Designing an antibody Fv against CutA

The target is the archaeal divalent-cation tolerance protein CutA: MASIILSTVSKMEDAERIAEILVTERLAACVNIIGPISSVYRWKDKIEKRTELTLLIKTSRERSKSAMYRLTEIHPYEVPEAISLDTSDGSSKYLKWIEDSTVVR

The starting Fv, with VH and VL each numbered sequentially: VH: QVQLVESGGGVVQPGRSLRLSCAASGFDDDIYRIHWIRQSPGKGLEWVAIINQDGDNQYYADSVKGRFTISRDNSKNTLYLQMNSLRAEDTAVYYCAKKHTGRRPLYYVMGVWGQGTTVTVSS VL: DIQMTQSPSTLSTSVGDRVTITCRASQSIGNFLAWYQQKPGKAPKLLIYKTKNLESGVPSRFSGSGSGTEFTLTISSLQPDDFATYYCQQFYGRYTFGQGTKLEIK

Folding the sequences together gives this model.
């Protein structure tokens, strides 16, 4: 079974850097970079609106905590988003590919 | 506005321990992560450790992993670097440092540095 | 880890000269490079982040360029205040620094 980790960055070069590191280190099978998105949030008691990018980080349940740990280490934000969602089902070949891609060497 | 002051350096024999402190002033909600960076004649500048605001995540360079522990006491606005099993190669000036402003996006570059504290490990 | 190599190790030059310091990364780091200046007895001071962006208060005679694995710091007209050691740092992955370039004014 797999996990999807959600994260957000403001710049494409940060998204690409994070994706390359996580995939290269076998902490993720795939990272989808989605955007631009509009983000609306409260920060220091003010409502802010920013254009950002969403990272969909596809990993195994076994590697999910390690992937989140590495993600927060390399993330450009002081308070990075790192939220894990477990998958309930998926195609067996795709799930196996995720597992095979995230095996510790 | 934010100031960092290191203390606790000294001369110690190999295998002994020291605890460094980093006192922060002007600290506010934008100051979440503090780094320890050291500078030695042999290796130059070397990143050592980082801790986030809540203290739940700590990251270490491979050269110190298992021997050094970073921690923070938010009630005192102070960070600590506990250095155990010290070796001659740990001899350095130790700085604490942080990035500028907490605005988004943030980049991993150190704009605010303390003055440093010297650790000498020798027989 | 990503190794950062600076050249030259020491550079002697005169006030008014154009100075170039180079930094090479062992793998591509995109534009994730910073430059620091350090004077004796002081902590490093950030000059340039993301290859070419000057930190606030840094004189315009400083500039940065490069991408991927090769980067330069240029001082267009050297001033006496520029006597210092200069370090590059990558922040693509876990932070690593160059060994430094000591700039000596004749």
């Amino acid at each position: 079974m797999a996990s999807i980790i959600l994260s957000t960055v403001s710049k494409m070069e940060d998204a690409e850097r994070i994706a390359e590191i996580l995939v290269t280190e076998r902490l993720a099978a795939c990272v989808n970079i989605i955007g631009p998105i509009s983000s609306v949030y409260r920060w220091k008691d003010k409502i802010e609106k920013r254009t950002e990018l969403t990272l969909l980080i596809k990993t195994s349940r076994e590697r999910s905590k390690s992937a989140m740990y590495r993600l927060t280490e390399i993330h450009p934000y002081e308070v990075p988003e790192a939220i894990s969602l477990d998958t309930s089902d998926g195609s067996s070949k795709y799930l196996k590919w995720i597992e095979d891609s995230t095996v510790v060497r | 506005q934010v100031q960092l002051v290191e203390s606790g350096g000294g001369v110690v024999q190999p295998g002994r321990s020291l605890r460094l402190s980093c006192a922060a002033s002007g600290f506010d909600d934008d100051i979440y992560r503090i780094h320890w960076i050291r500078q030695s004649p042999g290796k130059g500048l070397e990143w050592v450790a980082i801790i986030n605001q809540d203290g739940d995540n700590q990251y270490y360079a491979d050269s110190v992993k298992g021997r050094f522990t970073i921690s923070r006491d938010n009630s005192k606005n102070t960070l600590y670097l506990q250095m155990n099993s010290l070796r001659a190669e740990d001899t350095a000036v130790y700085y604490c440092a942080k990035k500028h402003t907490g605005r988004r996006p943030l980049y991993y570059v150190m704009g605010v540095w303390g003055q440093g504290t010297t650790v000498t490990v020798s027989s | 880890d990503i190794q950062m190599t600076q050249s030259p190790s020491t550079l002697s030059t005169s006030v008014g000269d154009r100075v170039t310091i180079t930094c090479r990364a062992s793998q591509s780091i995109g534009n994730f490079l910073a430059w620091y200046q350090q004077k004796p007895g002081k902590a490093p001071k950030l000059l340039i982040y993301k290859t070419k962006n000057l930190e606030s208060g840094v004189p315009s005679r400083f500039s940065g360029s490069g991408s991927g694995t090769e980067f330069t710091l240029t001082i267009s007209s050297l001033q006496p205040d520029d006597f210092a050691t200069y370090y590059c740092q990558q922040f693509y992955g876990r932070y690593t620094f160059g060994q430094g370039t000591k700039l000596e004014i004749k």

All structures and binding changes here are computational predictions, not measurements.

1. We begin with VH R33S. VH Arg33 lies against the target's Thr72 and Glu78, and hydrogen-bonds to the Thr72 backbone. The substitution is predicted to reduce affinity, so we keep the starting design. Serine retains only a hydrogen bond from its own backbone to Glu78. It is probably too short to reach Thr72, and nothing here compensates.

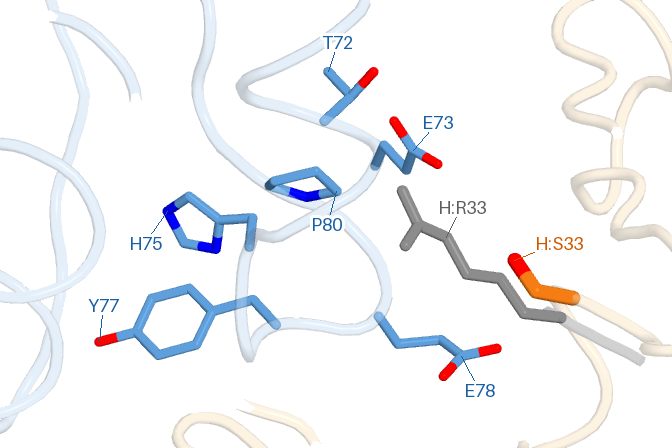
VH R33S near target Thr72 and Glu78, with the old side chain gray, the new one orange and target residues blue. In every panel, a dashed line is a polar contact in that particular model; only those that persist from model to model count as bonds in the text.

2. Next comes VH D30S/L106S/Y108L with VL F32Y. VH Asp30 pairs with target Lys44, VH Leu106 touches Glu78, VH Tyr108 touches Pro76, and VL Phe32 covers Glu13, Asp14 and Arg17. In the model, this mutant performs worse than the best design so far. VL Tyr32 adds hydrogen bonds and VH Leu108 meets target Ile74, but the serines give up the Lys44 salt bridge and the Glu78 contact, which may outweigh those gains.

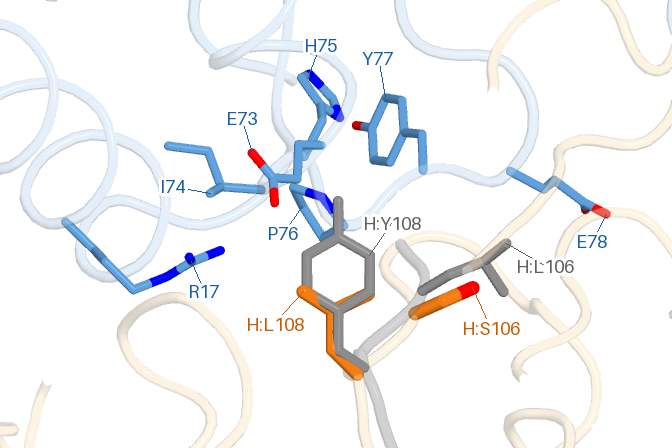
VH L106S/Y108L near target Ile74, Pro76 and Glu78.

3. Now take VH Y59F/Y107W with VL F32R/K50T. VH Tyr59 rests against target Tyr69 and Glu73, bonding to the Tyr69 backbone, while VH Tyr107 has no steady partner. VL Phe32 lies on the target's Arg17 helix, and VL Lys50 pairs with Glu13. If you make these swaps, predicted binding drops sharply. The complex cannot be modelled confidently, so contacts offer no explanation.

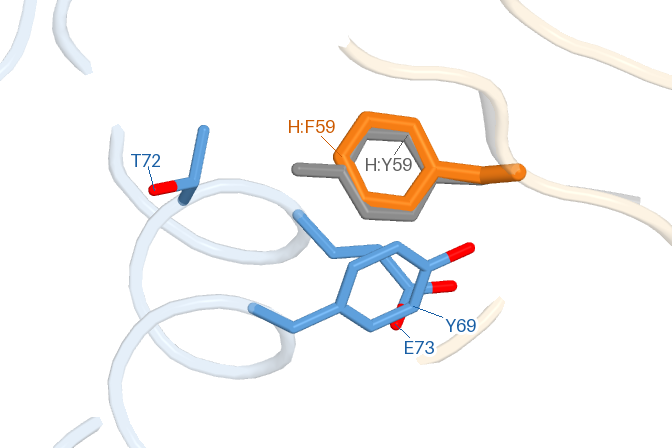
VH Y59F beside target Tyr69, Thr72 and Glu73.

4. VH R33S returns, with VL G30S/G93N. The arginine touches target Thr72 and Glu78, VL Gly30 has no lasting contact, and VL Gly93 grazes Ile21. The calculation places this mutant above the best design so far, and we carry all three swaps forward. Neither serine holds the target steadily, but VL Asn93 sits against target Ile21 and hydrogen-bonds to Arg70, while VH Ile31 gains contact with Glu78 and Val79. Since VH R33S alone hurts, the VL swaps probably compensate, though neither is tested alone.

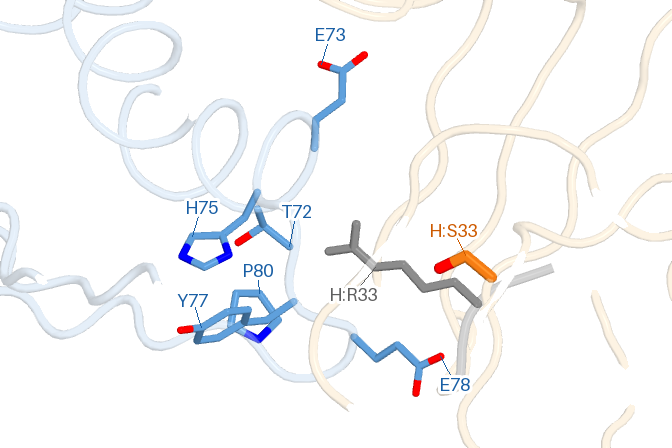
VH R33S with target Thr72, His75 and Glu78.

5. Consider VH Q53P, replacing a glutamine with no steady target contact. Set against the best design so far, this mutant is a stronger predicted binder, and we keep it. The proline settles against target Glu78, as does VH Lys99, while VH Ile31 lets go of Glu78 and Val79. VL Asn31 gains a hydrogen bond to target Glu13. The ring plausibly offers a compact contact surface and stiffens its loop.

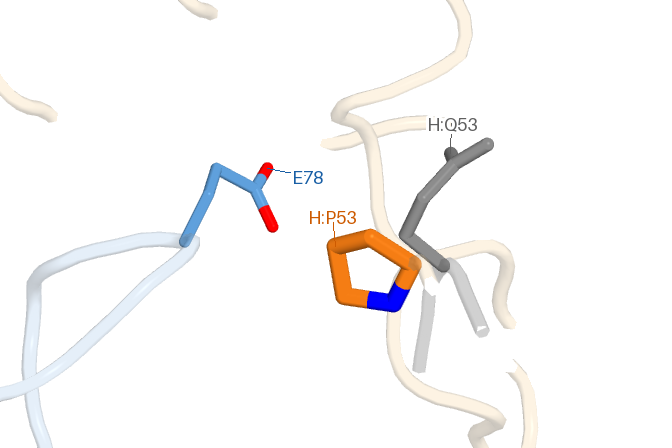
VH Q53P beside target Glu78.

6. Next is VH D29L/S33V with VL F32Y. VH Asp29 now pairs with target Lys44, VH Ser33 hydrogen-bonds to Glu78 through backbone and side chain, and VL Phe32 covers Glu13, Asp14 and Arg17. These substitutions greatly reduce predicted affinity. The tyrosine bonds to target Glu13 and Asp14, but neither leucine nor valine engages the target. Stripping polar partners from two charged target residues is the likely cost.

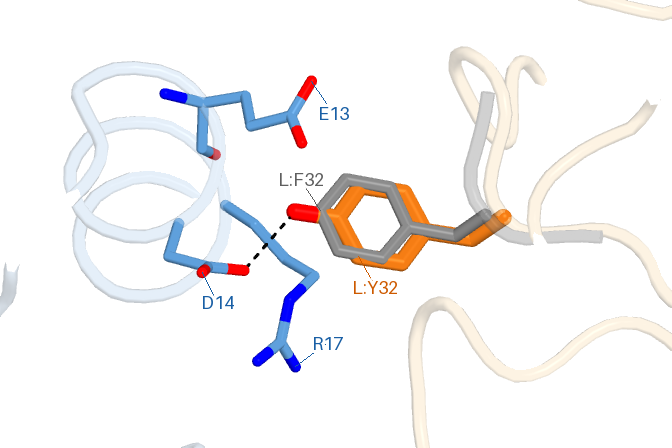
VL F32Y against target Glu13, Asp14 and Arg17.

7. Now we try VH K99A/P105H with VL N31K/K50Y. VH Lys99 pairs with target Glu78 and bonds to the Pro76 backbone, VH Pro105 has no stable partner, and VL Asn31 and VL Lys50 both hold Glu13. This mutant is predicted to perform worse than the best design so far. The histidine reaches target Ser10 and Tyr77, but Glu13 is now only grazed, and Glu78 loses its contacts with VH positions 33, 53 and 99. Loosening both glutamates together may explain the decline.

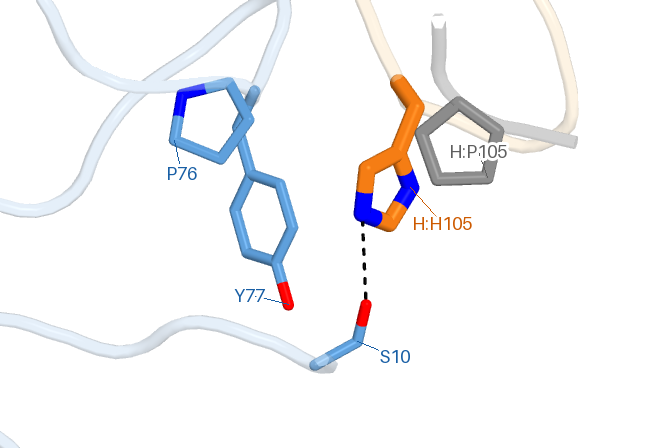
VH P105H near target Ser10, Pro76 and Tyr77.

8. Take VH N52K/Y107E/Y108L with VL F32Y. VH Asn52 has no steady contact, and VH Tyr107 only skims the target. VH Tyr108 touches target Ile74 and bonds to the Glu73 and His75 backbones, while VL Phe32 lies on the Arg17 helix. Make these swaps and computed binding goes up, so all four stay. VH Lys52 bonds to the target's Thr72 backbone, VH Leu108 rests on Pro76, and VL Tyr32 bonds to Glu13 and Asp14; VH Glu107 finds no partner. The new hold on Thr72 may help, but credit cannot be divided, and both VL F32Y and VH Y108L also appear in losing combinations.

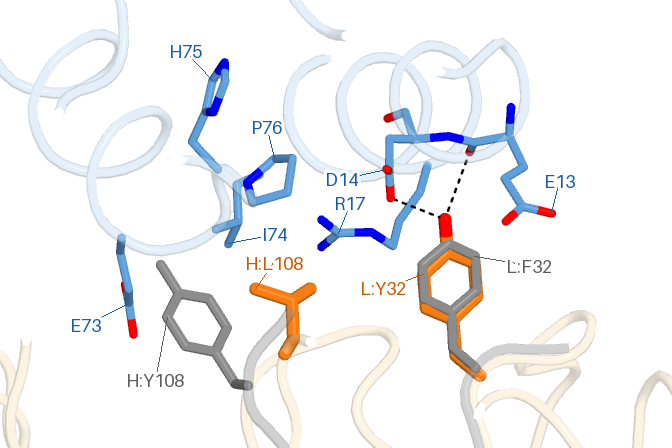
VL F32Y and VH Y108L with target Glu13, Asp14, Arg17, Ile74 and Pro76.

9. VH P105V changes a proline that now leans on target Tyr77. The prediction puts it about level with the best design so far, which we retain. Valine only brushes target Pro76 and Tyr77, while VH Arg104 picks up Tyr41, perhaps an even trade.

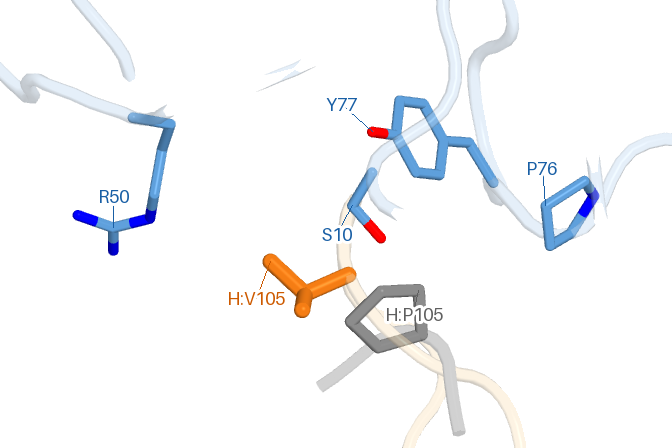
VH P105V near target Ser10, Pro76 and Tyr77.

10. Next, VH I31D/Q58K with VL N31S. VH Ile31 touches target Trp43, the VH Gln58 backbone bonds to Tyr69, and VL Asn31 bonds to Glu13. This mutant is a roughly equivalent binder in the model, and is not adopted. The aspartate touches target Val79 instead, the lysine keeps the backbone bond, and the serine still bonds to Glu13. Preserving those bonds probably explains why little changes.

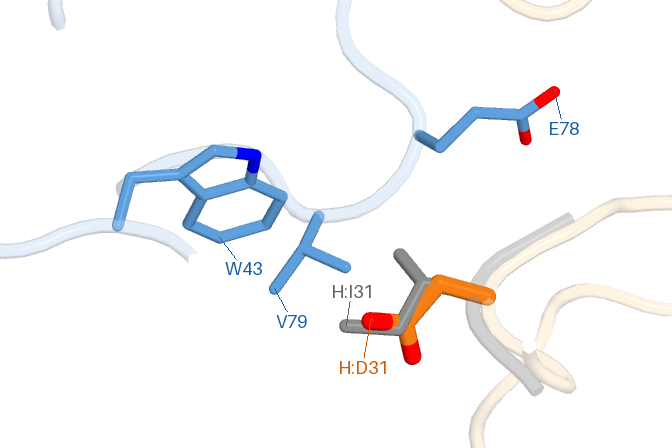
VH I31D near target Trp43, Glu78 and Val79.

11. In VH Q58K/P105V/L106S, the outgoing glutamine bonds through its backbone to target Tyr69, the proline touches Tyr77, and the leucine grazes Lys11. The substitutions are about neutral for predicted affinity, and we leave them behind. The Tyr69 bond survives, VH Ser106 bonds to the target's Pro76 backbone, and VH Glu107 pairs with Lys11. Lost packing against target Tyr77 and Pro76 may cancel the gains.

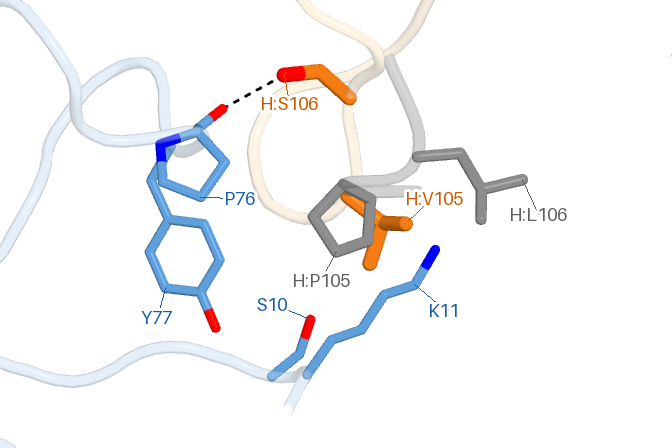
VH P105V/L106S with target Ser10, Lys11, Pro76 and Tyr77.

12. Now consider VH D28T/K99H/P105V with VL N31S. VH Asp28 has no steady partner, VH Lys99 holds target Pro76 and Glu78, VH Pro105 touches Tyr77, and VL Asn31 bonds to Glu13. The modelled mutant performs about on par with the best design so far, which stands. Threonine and histidine make no lasting contacts, while valine and serine keep their predecessors' partners. VH Arg104 gains target Tyr41 and Tyr77, and VH Leu106 bonds to Pro76, backbone to backbone. The Glu78 salt bridge thus seems dispensable when other contacts compensate.

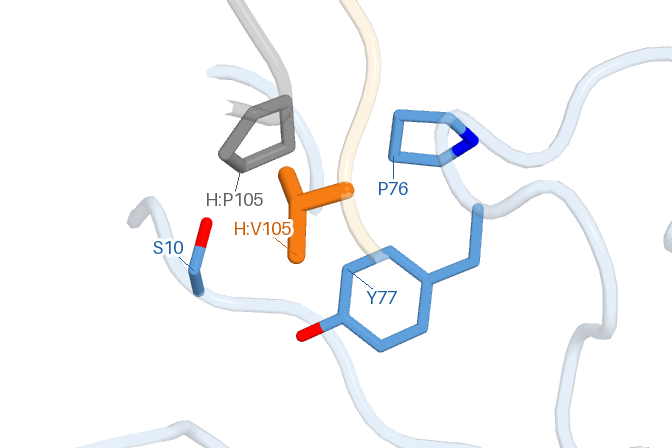
VH P105V beside target Ser10, Pro76 and Tyr77.

13. We turn to VH S33H/Y59L with VL N31K. VH Ser33 bonds to target Glu78, VH Tyr59 lies against Tyr69 and Glu73 and bonds to their backbones, and VL Asn31 bonds to Glu13. With these swaps, expected binding falls steeply. Histidine still touches target Glu78 and leucine Glu73, but all those hydrogen bonds vanish, along with the VH Lys99 salt bridge. Losing polar contacts across several patches is the probable cause.

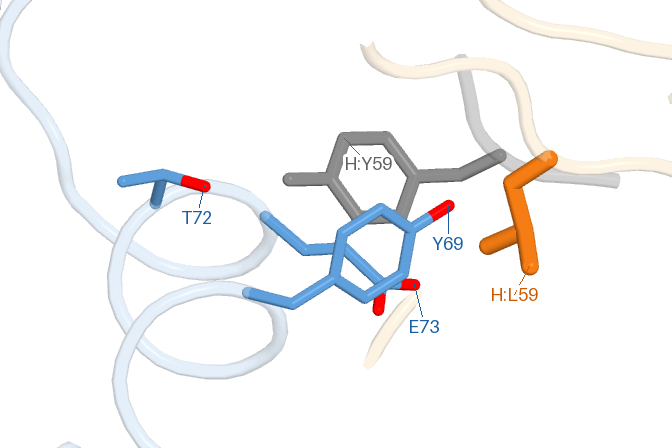
VH Y59L beside target Tyr69, Thr72 and Glu73.

14. Here is VH L106S alone, replacing a leucine that just reaches target Lys11. The calculation places it roughly level with the best design so far, so leucine stays. Serine only skims target Lys11, Asp14 and Pro76, suggesting that this position now contributes little.

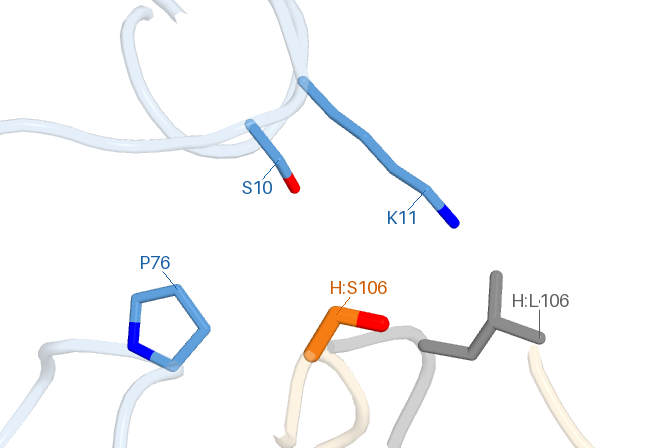
VH L106S near target Ser10, Lys11 and Pro76.

15. Take VH Y59R/L108A with VL K50D/Y92R. VH Tyr59 holds target Tyr69 and Glu73, VH Leu108 touches Pro76, and VL Lys50 pairs with Glu13. VL Tyr92 covers target Arg17 and Ile21 and bonds to Glu20. Set against the best design so far, this mutant is a far weaker predicted binder. VL Asp50 pairs with target Lys11 and VL Arg92 with Glu20, while VH Arg59 keeps much of the tyrosine's contact. However, packing at target Pro76 and Ile21 shrinks, and the Glu13 and Glu78 salt bridges disappear. The new charge pairs apparently cannot repay those losses.

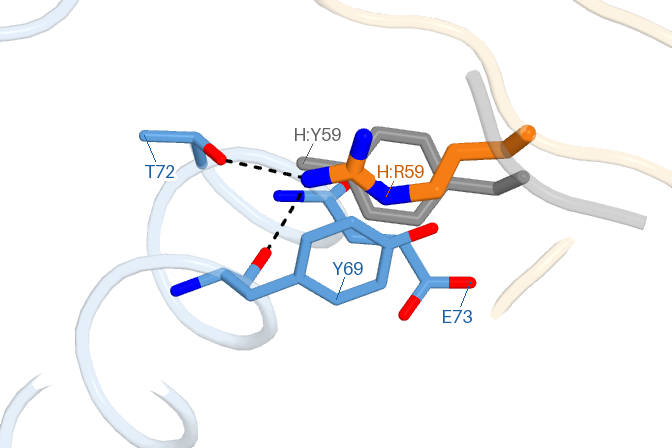
VH Y59R beside target Tyr69, Thr72 and Glu73.

The overall best is mutant 8, carrying VH R33S/N52K/Q53P/Y107E/Y108L and VL G30S/F32Y/G93N. Its interface is confidently modelled, and it is predicted to bind far better than the start.

Its sequence is: VH: QVQLVESGGGVVQPGRSLRLSCAASGFDDDIYSIHWIRQSPGKGLEWVAIIKPDGDNQYYADSVKGRFTISRDNSKNTLYLQMNSLRAEDTAVYYCAKKHTGRRPLELVMGVWGQGTTVTVSS VL: DIQMTQSPSTLSTSVGDRVTITCRASQSISNYLAWYQQKPGKAPKLLIYKTKNLESGVPSRFSGSGSGTEFTLTISSLQPDDFATYYCQQFYNRYTFGQGTKLEIK

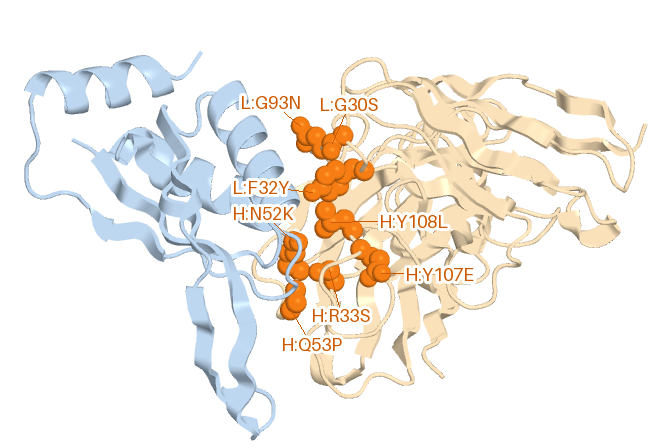
The final complex, with the target pale blue, the binder pale orange and side chains that differ from the start as orange spheres.

So what does CutA want? Around its Pro76 to Glu78 loop, the predictions favor a small hydrogen-bonding residue at VH 33, once VL supplies support, and proline at VH 53, the only improvement isolated as a single swap. VH Leu108 supplies nonpolar contact there, and VH Lys99 a complementary, though replaceable, charge.

Along the target's Tyr69 to Glu73 helix, they favor side chains that both pack and reach the backbone, namely VH Tyr59 and VH Lys52. On the helix from Glu13 to Glu25, they favor hydrogen-bonding aromatics at VL 32 and VL 92, a small polar residue at VL 31 and lysine at VL 50. VL Asn93 links the two helices.

VH 58, 105 and 106 tolerate some change. The predictions discourage replacing VH Tyr59 or VL Lys50, putting lysine at VL 31, or making VH 29 and 33 hydrophobic, although each warning rests on combined swaps. Above all, they favor keeping existing hydrogen bonds and packing together over trading them for new salt bridges.